The target is the reverse transcriptase zinc-binding domain from Thalictrum thalictroides.

Target sequence: MQNWSSVSELLLNWPTFNNSDVAAEIWARLPYVVLWCIWRQRNDVIFNNGTADTRKLMLIIKATSWTWLNMSERAMDLRKKIQFTDLLFGWRYVMSEQW

Starting binder sequence: DDSSAEKLVEAAKDLFRGGDTDEAMDKFFDAKDKVSKEDALSLAKKLVEEFKEKMKEAKKKNDKELKREALEIMFAALAVLGVVIEKVLLA

Predicted starting complex, target first:
């Protein structure tokens, strides 16, 4: 599957930040969150008569990236310092707060 | 098509700057349909390299504006990756 090979290579070589903040943890997860959310939307369209809605997809990506911080104790501790609404409505500030 | 790719990158940067407003989403939606899967993949790779160069420069100069520019490029790379994934999965 040539297209998946190219996507997989890009994901494996995706740049990360060495910061010790919530922004770095979210940035590291985002490409995989995007893949997961789009894959779920595709499955909903094919199997559950769902619709593709890019605006809804953006909200789901933000929510999923927030949820996936639970995957490590350190990311969870960093998450406690912000609110989900900060991410939802202040995305650029959360993602660049250490800059 | 370089023009379509440039429009997609600018639309993606606008999503980061202004968030997911109706105007920014409409601009992105229109631009993504004009770029092929192959061109989007190439563009994502290019944007990652541009991010690396810009962030290296920003760190060397300790320049907040260059850091902001690098983050915009990184977000554009992510948005274009999403376009690639969408085209692969919905093909």
């Amino acid at each position: 599957m040539q297209n998946w090979s190219s996507v997989s290579e890009l994901l494996l070589n995706w740049p990360t930040f060495n910061n010790s903040d919530v922004a770095a943890e979210i940035w590291a997860r985002l490409p995989y969150v995007v893949l997961w959310c789009i894959w779920r939307q595709r499955n909903d369209v094919i199997f559950n008569n769902g619709t593709a809605d890019t605006r809804k997809l953006m909200l789901i990506i933000k929510a999923t990236s927030w949820t996936w911080l639970n995957m490590s104790e350190r990311a969870m501790d960093l998450r406690k310092k912000i609110q989900f609404t900060d991410l939802l409505f202040g995305w650029r500030y959360v993602m660049s707060e250490q800059w | 098509d370089d023009s379509s790719a440039e429009k997609l990158v600018e639309a993606a940067k606008d999503l980061f700057r202004g968030g997911d407003t109706d105007e920014a989403m409409d601009k992105f939606f229109d631009a993504k349909d004009k770029v092929s899967k192959e061109d989007a993949l190439s563009l994502a790779k290019k944007l990652v390299e541009e991010f690396k160069e810009k962030m290296k420069e920003a760190k060397k100069k300790n320049d907040k504006e260059l850091k902001r520019e690098a983050l915009e490029i990184m977000f554009a790379a992510l948005a274009v990756l999403g376009v690639v994934i969408e085209k692969v999965l919905l093909a």

All structures and effects on binding described here are computed, not measured.

## Mutant 1

G82A and E86L replace two residues in the binder's helix 4 that only graze target Ile38. The mutant's complex is predicted to be far tighter than the starting one. Leu86 packs against Ile38, while Ala82 lightly touches it and target Val34. Replacing a charge beside this nonpolar patch probably helps, although neither substitution is tested alone. This mutant becomes the parent.

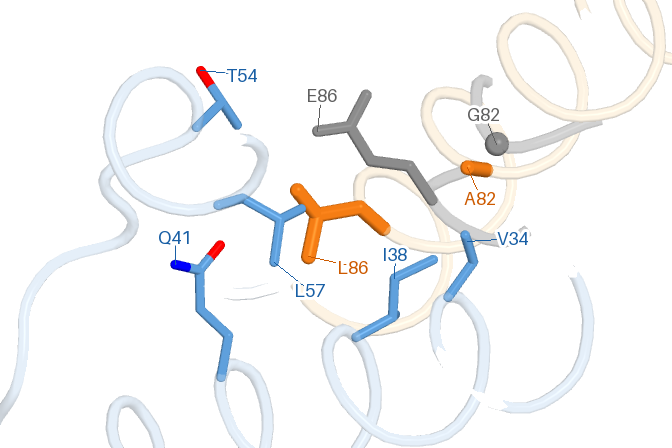
E86L and G82A near target Val34, Ile38 and Leu57, with old side chains gray, new ones orange and target residues blue. Only one of the repeated predictions is pictured each time, with dashes for its possible hydrogen bonds; the discussion ignores those that don't recur across predictions.

## Mutant 2

L71K and L90H alter helix 4, where Leu71 rests on target Phe17, Trp27 and Trp99, and Leu90 on target Arg42 and Val45. Predicted binding drops sharply. Lys71 loses Phe17 and His90 loses Val45, suggesting that polar side chains serve these nonpolar contacts poorly.

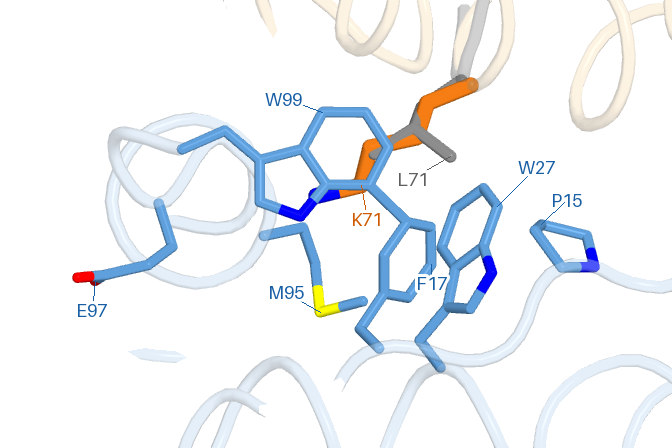
L71K among target Phe17, Trp27 and Trp99.

## Mutant 3

F29D changes a helix 2 residue lying against target Thr54, while L86F and L89V change helix 4 contacts with target Ile38 and Arg42, respectively. The computed verdict is steady binding. Asp29 hydrogen-bonds to Thr54, Phe86 trades Ile38 for target Ala52 and Leu57, and Val89 keeps Arg42. Gains and losses may cancel, and the parent is retained.

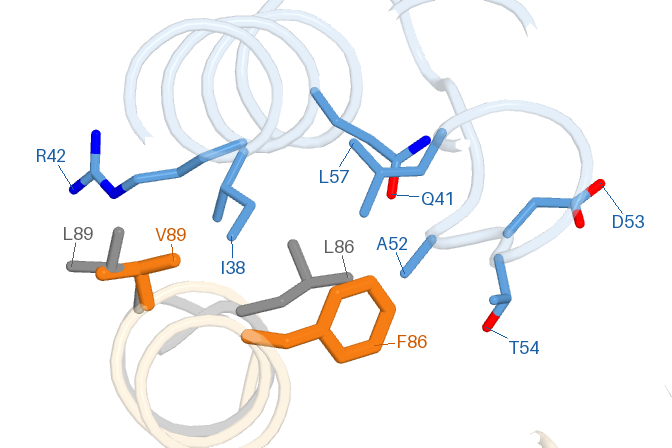
L86F and L89V near target Ile38, Arg42, Ala52 and Leu57.

## Mutant 4

F16Y, G18R and K64M are made together. In helix 1, Phe16 packs against target Trp27, Trp91 and Met95; loop residue Gly18 has no lasting contact; and Lys64 in helix 4 meets target Trp99. Applied to the parent, the set strongly disfavors modelled binding. Tyr16 only brushes target Arg92 and Met95, and neither Arg18 nor Met64 holds a contact. The added hydroxyl may fit poorly beside the tryptophans.

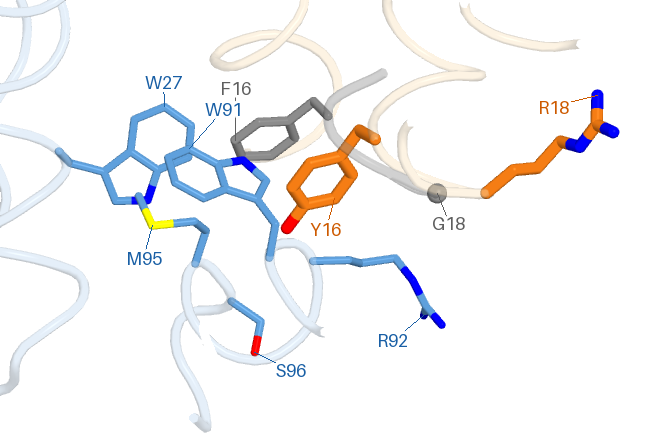
F16Y and G18R near target Trp27, Trp91, Arg92 and Met95.

## Mutant 5

D22E lengthens a helix 2 residue salt-bridged to target Arg55, and L71M replaces the leucine against target Phe17, Trp27 and Trp99. Binding falls steeply in the model. Met71 keeps those partners and adds target Pro15, but Glu22 makes no stable contact. The lost salt bridge is a plausible cause.

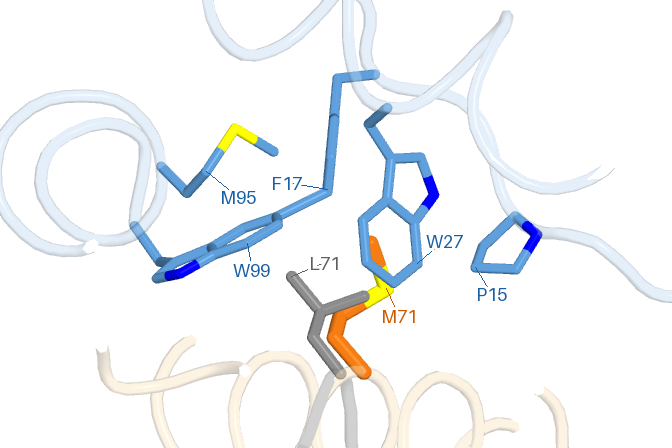
L71M beside target Pro15, Phe17, Trp27 and Trp99.

## Mutant 6

G19Y replaces a loop glycine that skims target Phe89 and Gly90. L78F enlarges a helix 4 leucine surrounded by target Leu10, Trp14, Leu30, Pro31 and Val34. Of the two designs, the parent is predicted to bind far better. Tyr19 finds no regular partner, and Phe78 loses Leu10 and Val34, perhaps because a flat ring cannot follow this pocket's shape.

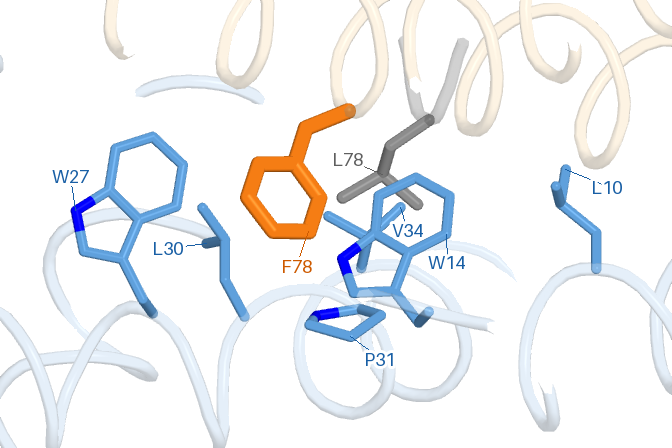
L78F among target Leu10, Trp14, Leu30, Pro31 and Val34.

## Mutant 7

F29L, M55Y and K67R span three helices. Phe29 contacts target Thr54, Met55 in helix 3 has no consistent partner, and Lys67 in helix 4 lies on target Phe17. The resulting complex is predicted to be tighter than the parent's. Leu29 reaches target Arg55 as well as Thr54, Tyr55 packs on target Pro15, and Arg67 lies against target Trp99 and hydrogen-bonds to its backbone. Aromatic rings pair well with proline, and arginine offers both a flat face and hydrogen-bond donors, so several gains may contribute. This mutant becomes the parent.

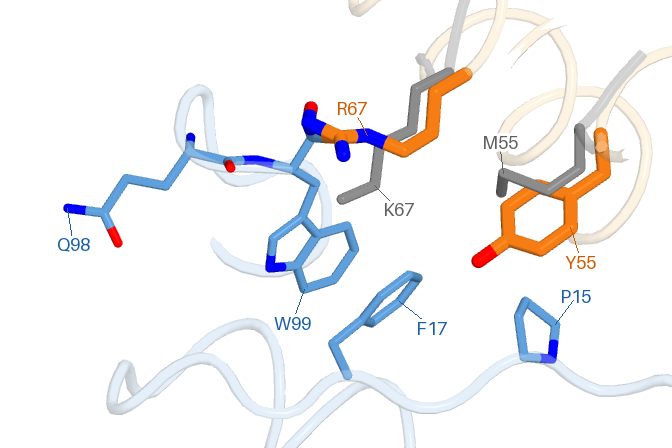
K67R and M55Y near target Pro15, Phe17 and Trp99.

## Mutant 8

F16V, K52D and I85L come next. In the parent, Phe16 touches target Trp27, Val94 and Met95; Lys52 in helix 3 pairs with target Glu9 and touches Asn13; and Ile85 in helix 4 contacts target Trp4 and Ile38. Predicted binding declines greatly. Val16 meets only target Trp99, Leu85 exchanges Ile38 for target Val7, and Asp52 loses the salt bridge. Both reduced packing and an acid facing Glu9 could be responsible.

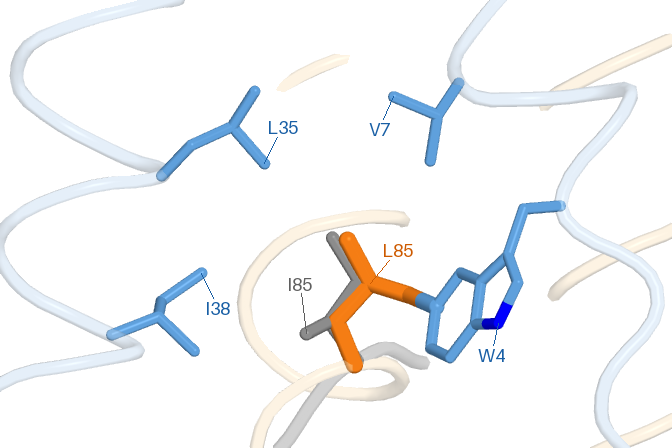
I85L near target Trp4, Val7 and Ile38.

## Mutant 9

G19I, D26H and L81F replace a loop glycine grazing target Phe89, a helix 2 aspartate paired with target Arg55, and a helix 4 leucine against target Ser6, Val7 and Leu10. The computed verdict is much weaker binding. Ile19 gains target Arg92, but Phe81 loses Val7 and His26 hardly reaches Arg55. Histidine lacks the negative charge that probably makes this pairing useful.

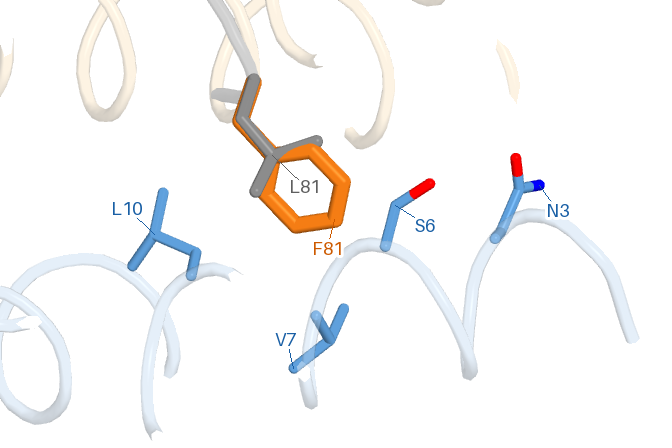
L81F beside target Ser6, Val7 and Leu10.

## Mutant 10

K32F changes a helix 2 contact with target Thr54. In helix 4, A77V enlarges a residue just touching target Leu10, and L78I reshapes the leucine in the pocket between target Trp14 and Val34. Together they strongly disfavor predicted binding. The binder shifts: Phe32 only grazes Thr54, Val77 meets target Trp14 and Trp27, and Ile78 touches just target Leu30 and Ile61. Branching near the backbone may hinder the original fit.

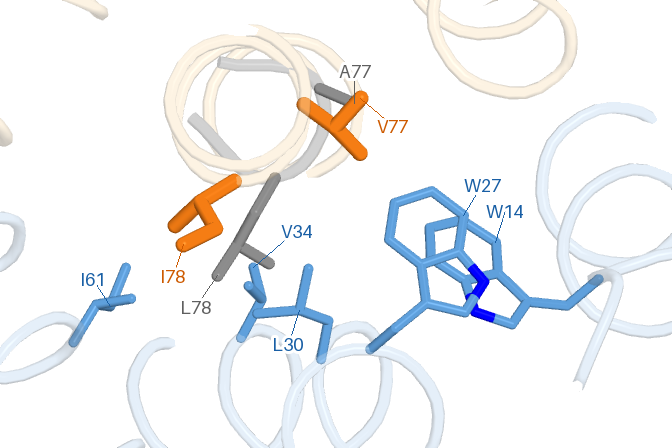
L78I and A77V near target Trp14, Trp27, Leu30 and Ile61, with the old binder laid onto the new pose.

## Mutant 11

D26Q, R67W and L86I replace the binder's partners for target Arg55, for Trp99, and for Ile38 and Leu57, respectively. Modelled binding drops markedly. In a shifted pose, Trp67 packs on target Phe17 and Trp99 and hydrogen-bonds to the Ser96 backbone, while Ile86 loses Leu57. Neither Gln26 nor binder Asp22 forms a salt bridge with Arg55, a loss the new aromatic packing may not offset.

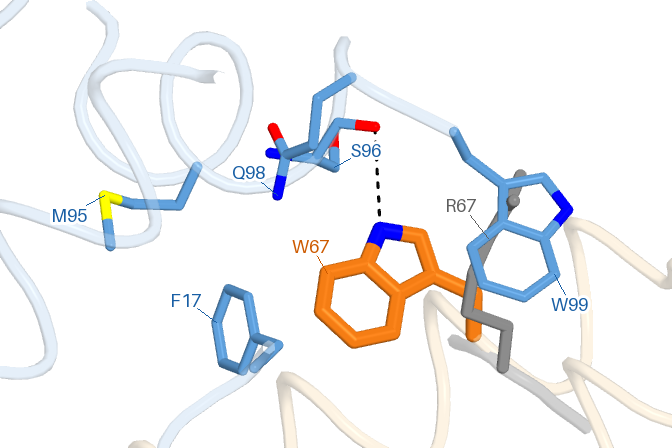
R67W near target Phe17, Ser96 and Trp99, with the old binder laid onto the new pose.

## Mutant 12

R68I, L81F and L86H all lie in helix 4. Arg68 contacts target Met95, Leu81 the patch around target Val7, and Leu86 target Ile38 and Leu57. The parent is expected to be the better binder. As the pose shifts, Phe81 packs widely, reaching target Leu11, Trp14, Pro31 and Val34, but Ile68 and His86 make only glancing contacts. Extensive packing at one position apparently fails to repay losses elsewhere.

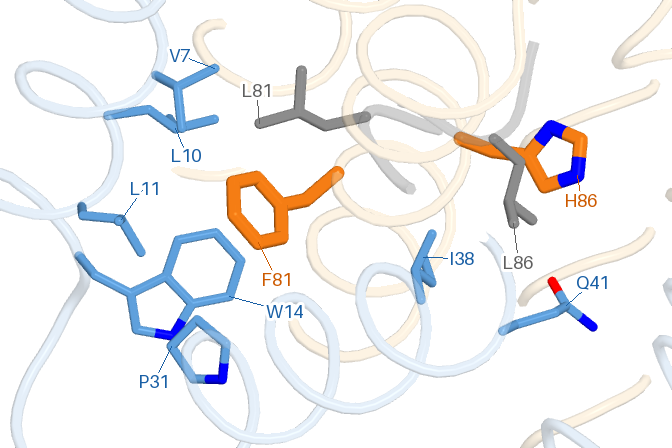
L81F and L86H near target Val7, Leu10, Trp14 and Ile38.

## Mutant 13

D26W replaces the aspartate paired with target Arg55. In helix 3, K37T changes a lysine brushing target Gln2, and Y55V the tyrosine on target Pro15. The complex is predicted to be far looser than the parent's. The model cannot place this mutant reliably, so its contacts are unknown; removing both a salt bridge and a ring contact is only a possible explanation.

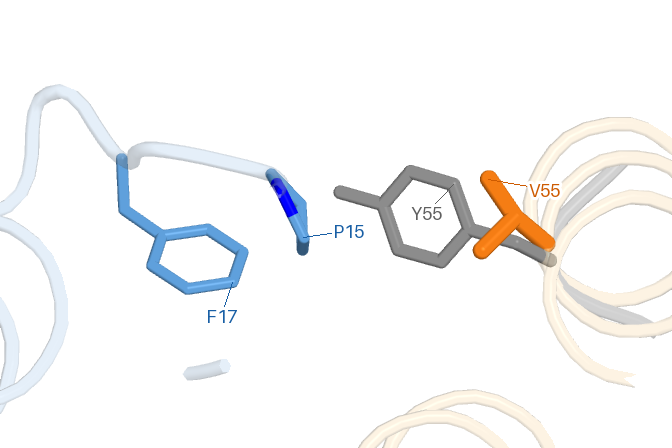
Y55V near target Pro15 and Phe17, with the mutant laid onto the parent's pose.

## Mutant 14

L71F, L78A and I85F redistribute bulk along helix 4. Leu71 lies against target Phe17, Trp27 and Trp99, Leu78 fills its nonpolar pocket, and Ile85 meets target Trp4 and Ile38. Predicted binding drops. The binder moves, and Phe85 packs on target Val7, Val34, Leu35 and Ile38, but Phe71 leaves Phe17 and Trp27, and Ala78 retains only target Leu30. Bulk elsewhere seems not to compensate for an underfilled pocket.

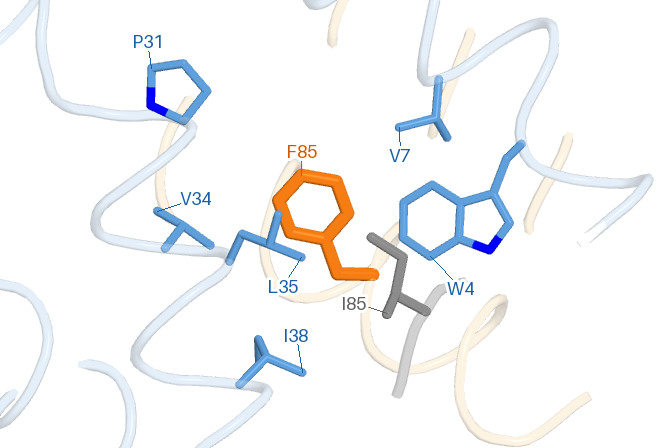
I85F among target Val7, Val34, Leu35 and Ile38.

## Mutant 15

G18E changes a loop glycine lightly touching target Phe89 and Gly90, while I85V and L86N change the helix 4 pair on target Ile38. The computed verdict is much worse binding. In an altered pose, Glu18 skims target Arg92, Val85 swaps target Trp4 for Leu35, and Asn86 scarcely meets Ile38. A polar amide is probably a poor partner for that hydrocarbon surface.

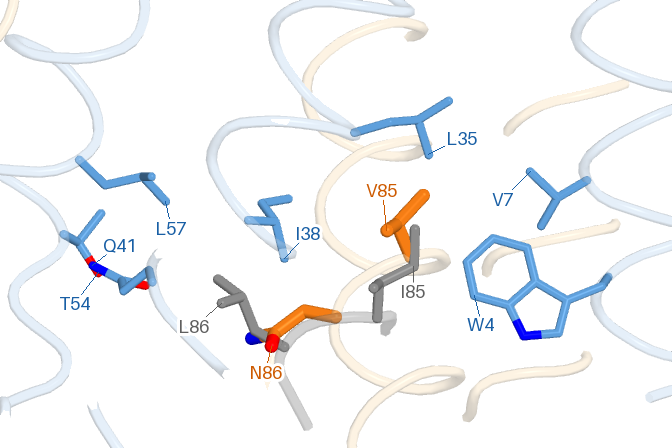
I85V and L86N near target Trp4, Leu35, Ile38 and Leu57.

## Mutant 16

K37L replaces the lysine grazing target Gln2, and L78A shortens the leucine between target Trp14 and Val34. The pair disfavors modelled binding. The pose changes, Leu37 meets target Asn3, and Ala78 again keeps only target Leu30. Both L78A mutants also lose the contact between binder Phe16 and target Trp27, suggesting that Leu78 helps seat the whole binder.

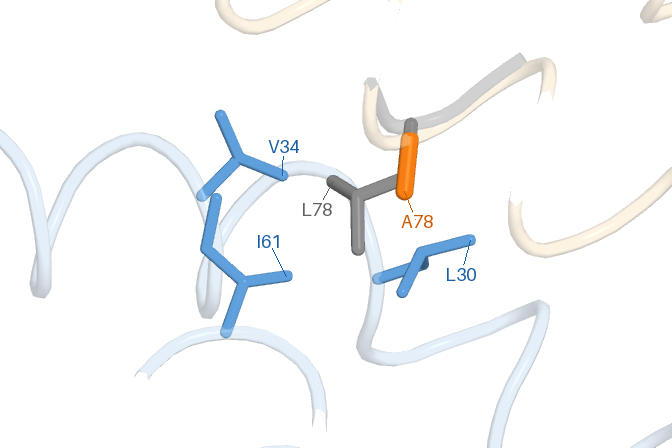
L78A near target Leu30, Val34 and Ile61, with the old binder laid onto the new pose.

## Mutant 17

D22E and K52V alter the binder residues salt-bridged to target Arg55 and Glu9, respectively. Binding falls sharply in the model. With the binder displaced, Glu22 pairs with target Lys62 and touches Met58, while Val52 packs on target Pro15 and Phe17. These contacts apparently cannot replace the original arrangement. In neither D22E mutant does the longer acid keep the Arg55 bridge.

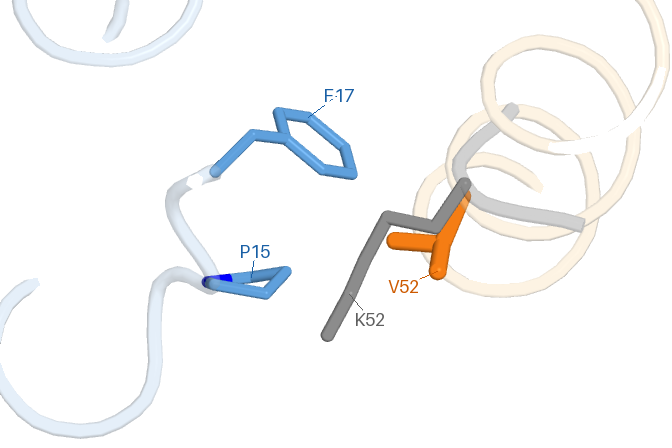
K52V near target Pro15 and Phe17, with the old binder laid onto the new pose.

## The final design

The best design is mutant 7, which carries F29L, M55Y, K67R, G82A and E86L. It is predicted to bind far better than the starting binder, with a confidently modelled interface.

Final sequence: DDSSAEKLVEAAKDLFRGGDTDEAMDKFLDAKDKVSKEDALSLAKKLVEEFKEKYKEAKKKNDKELRREALEIMFAALAVLAVVILKVLLA

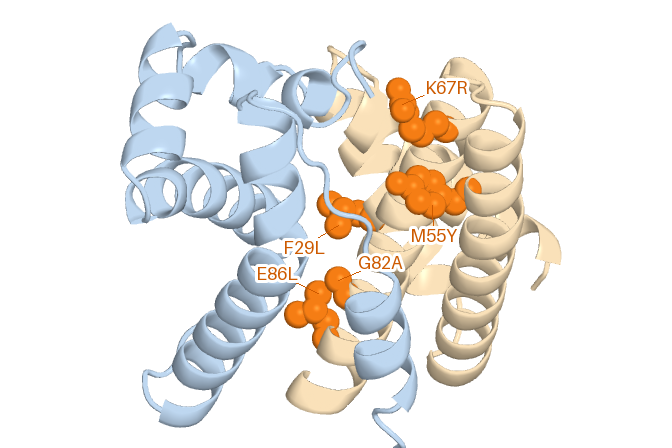
The final complex, with the target pale blue, the binder pale orange and side chains that differ from the start as orange spheres.

The predictions favor a nonpolar face along binder helix 4. Leu71, Met74 and Phe75 gather around target Trp27, Leu78 fills the pocket between target Trp14 and Val34, Leu81 covers target Val7 and Leu10, and Ile85 and Leu86 cover target Ile38. Shape appears to matter alongside hydrophobicity: every mutant replacing Leu78, whether with a larger, smaller or differently branched residue, fares worse.

Around this core, the predictions favor binder Phe16 against target Trp27 and Met95, Tyr55 on target Pro15, and Arg67 on target Trp99. They also favor short acids at binder positions 22 and 26 for target Arg55, and lysine at 52 for target Glu9.

The changes to avoid, by these predictions, are polar residues at binder positions 71 and 86, broken salt bridges to Arg55 and Glu9, and new packing that displaces the binder from its existing contacts. Because every mutant combines substitutions, each single-position preference remains an inference.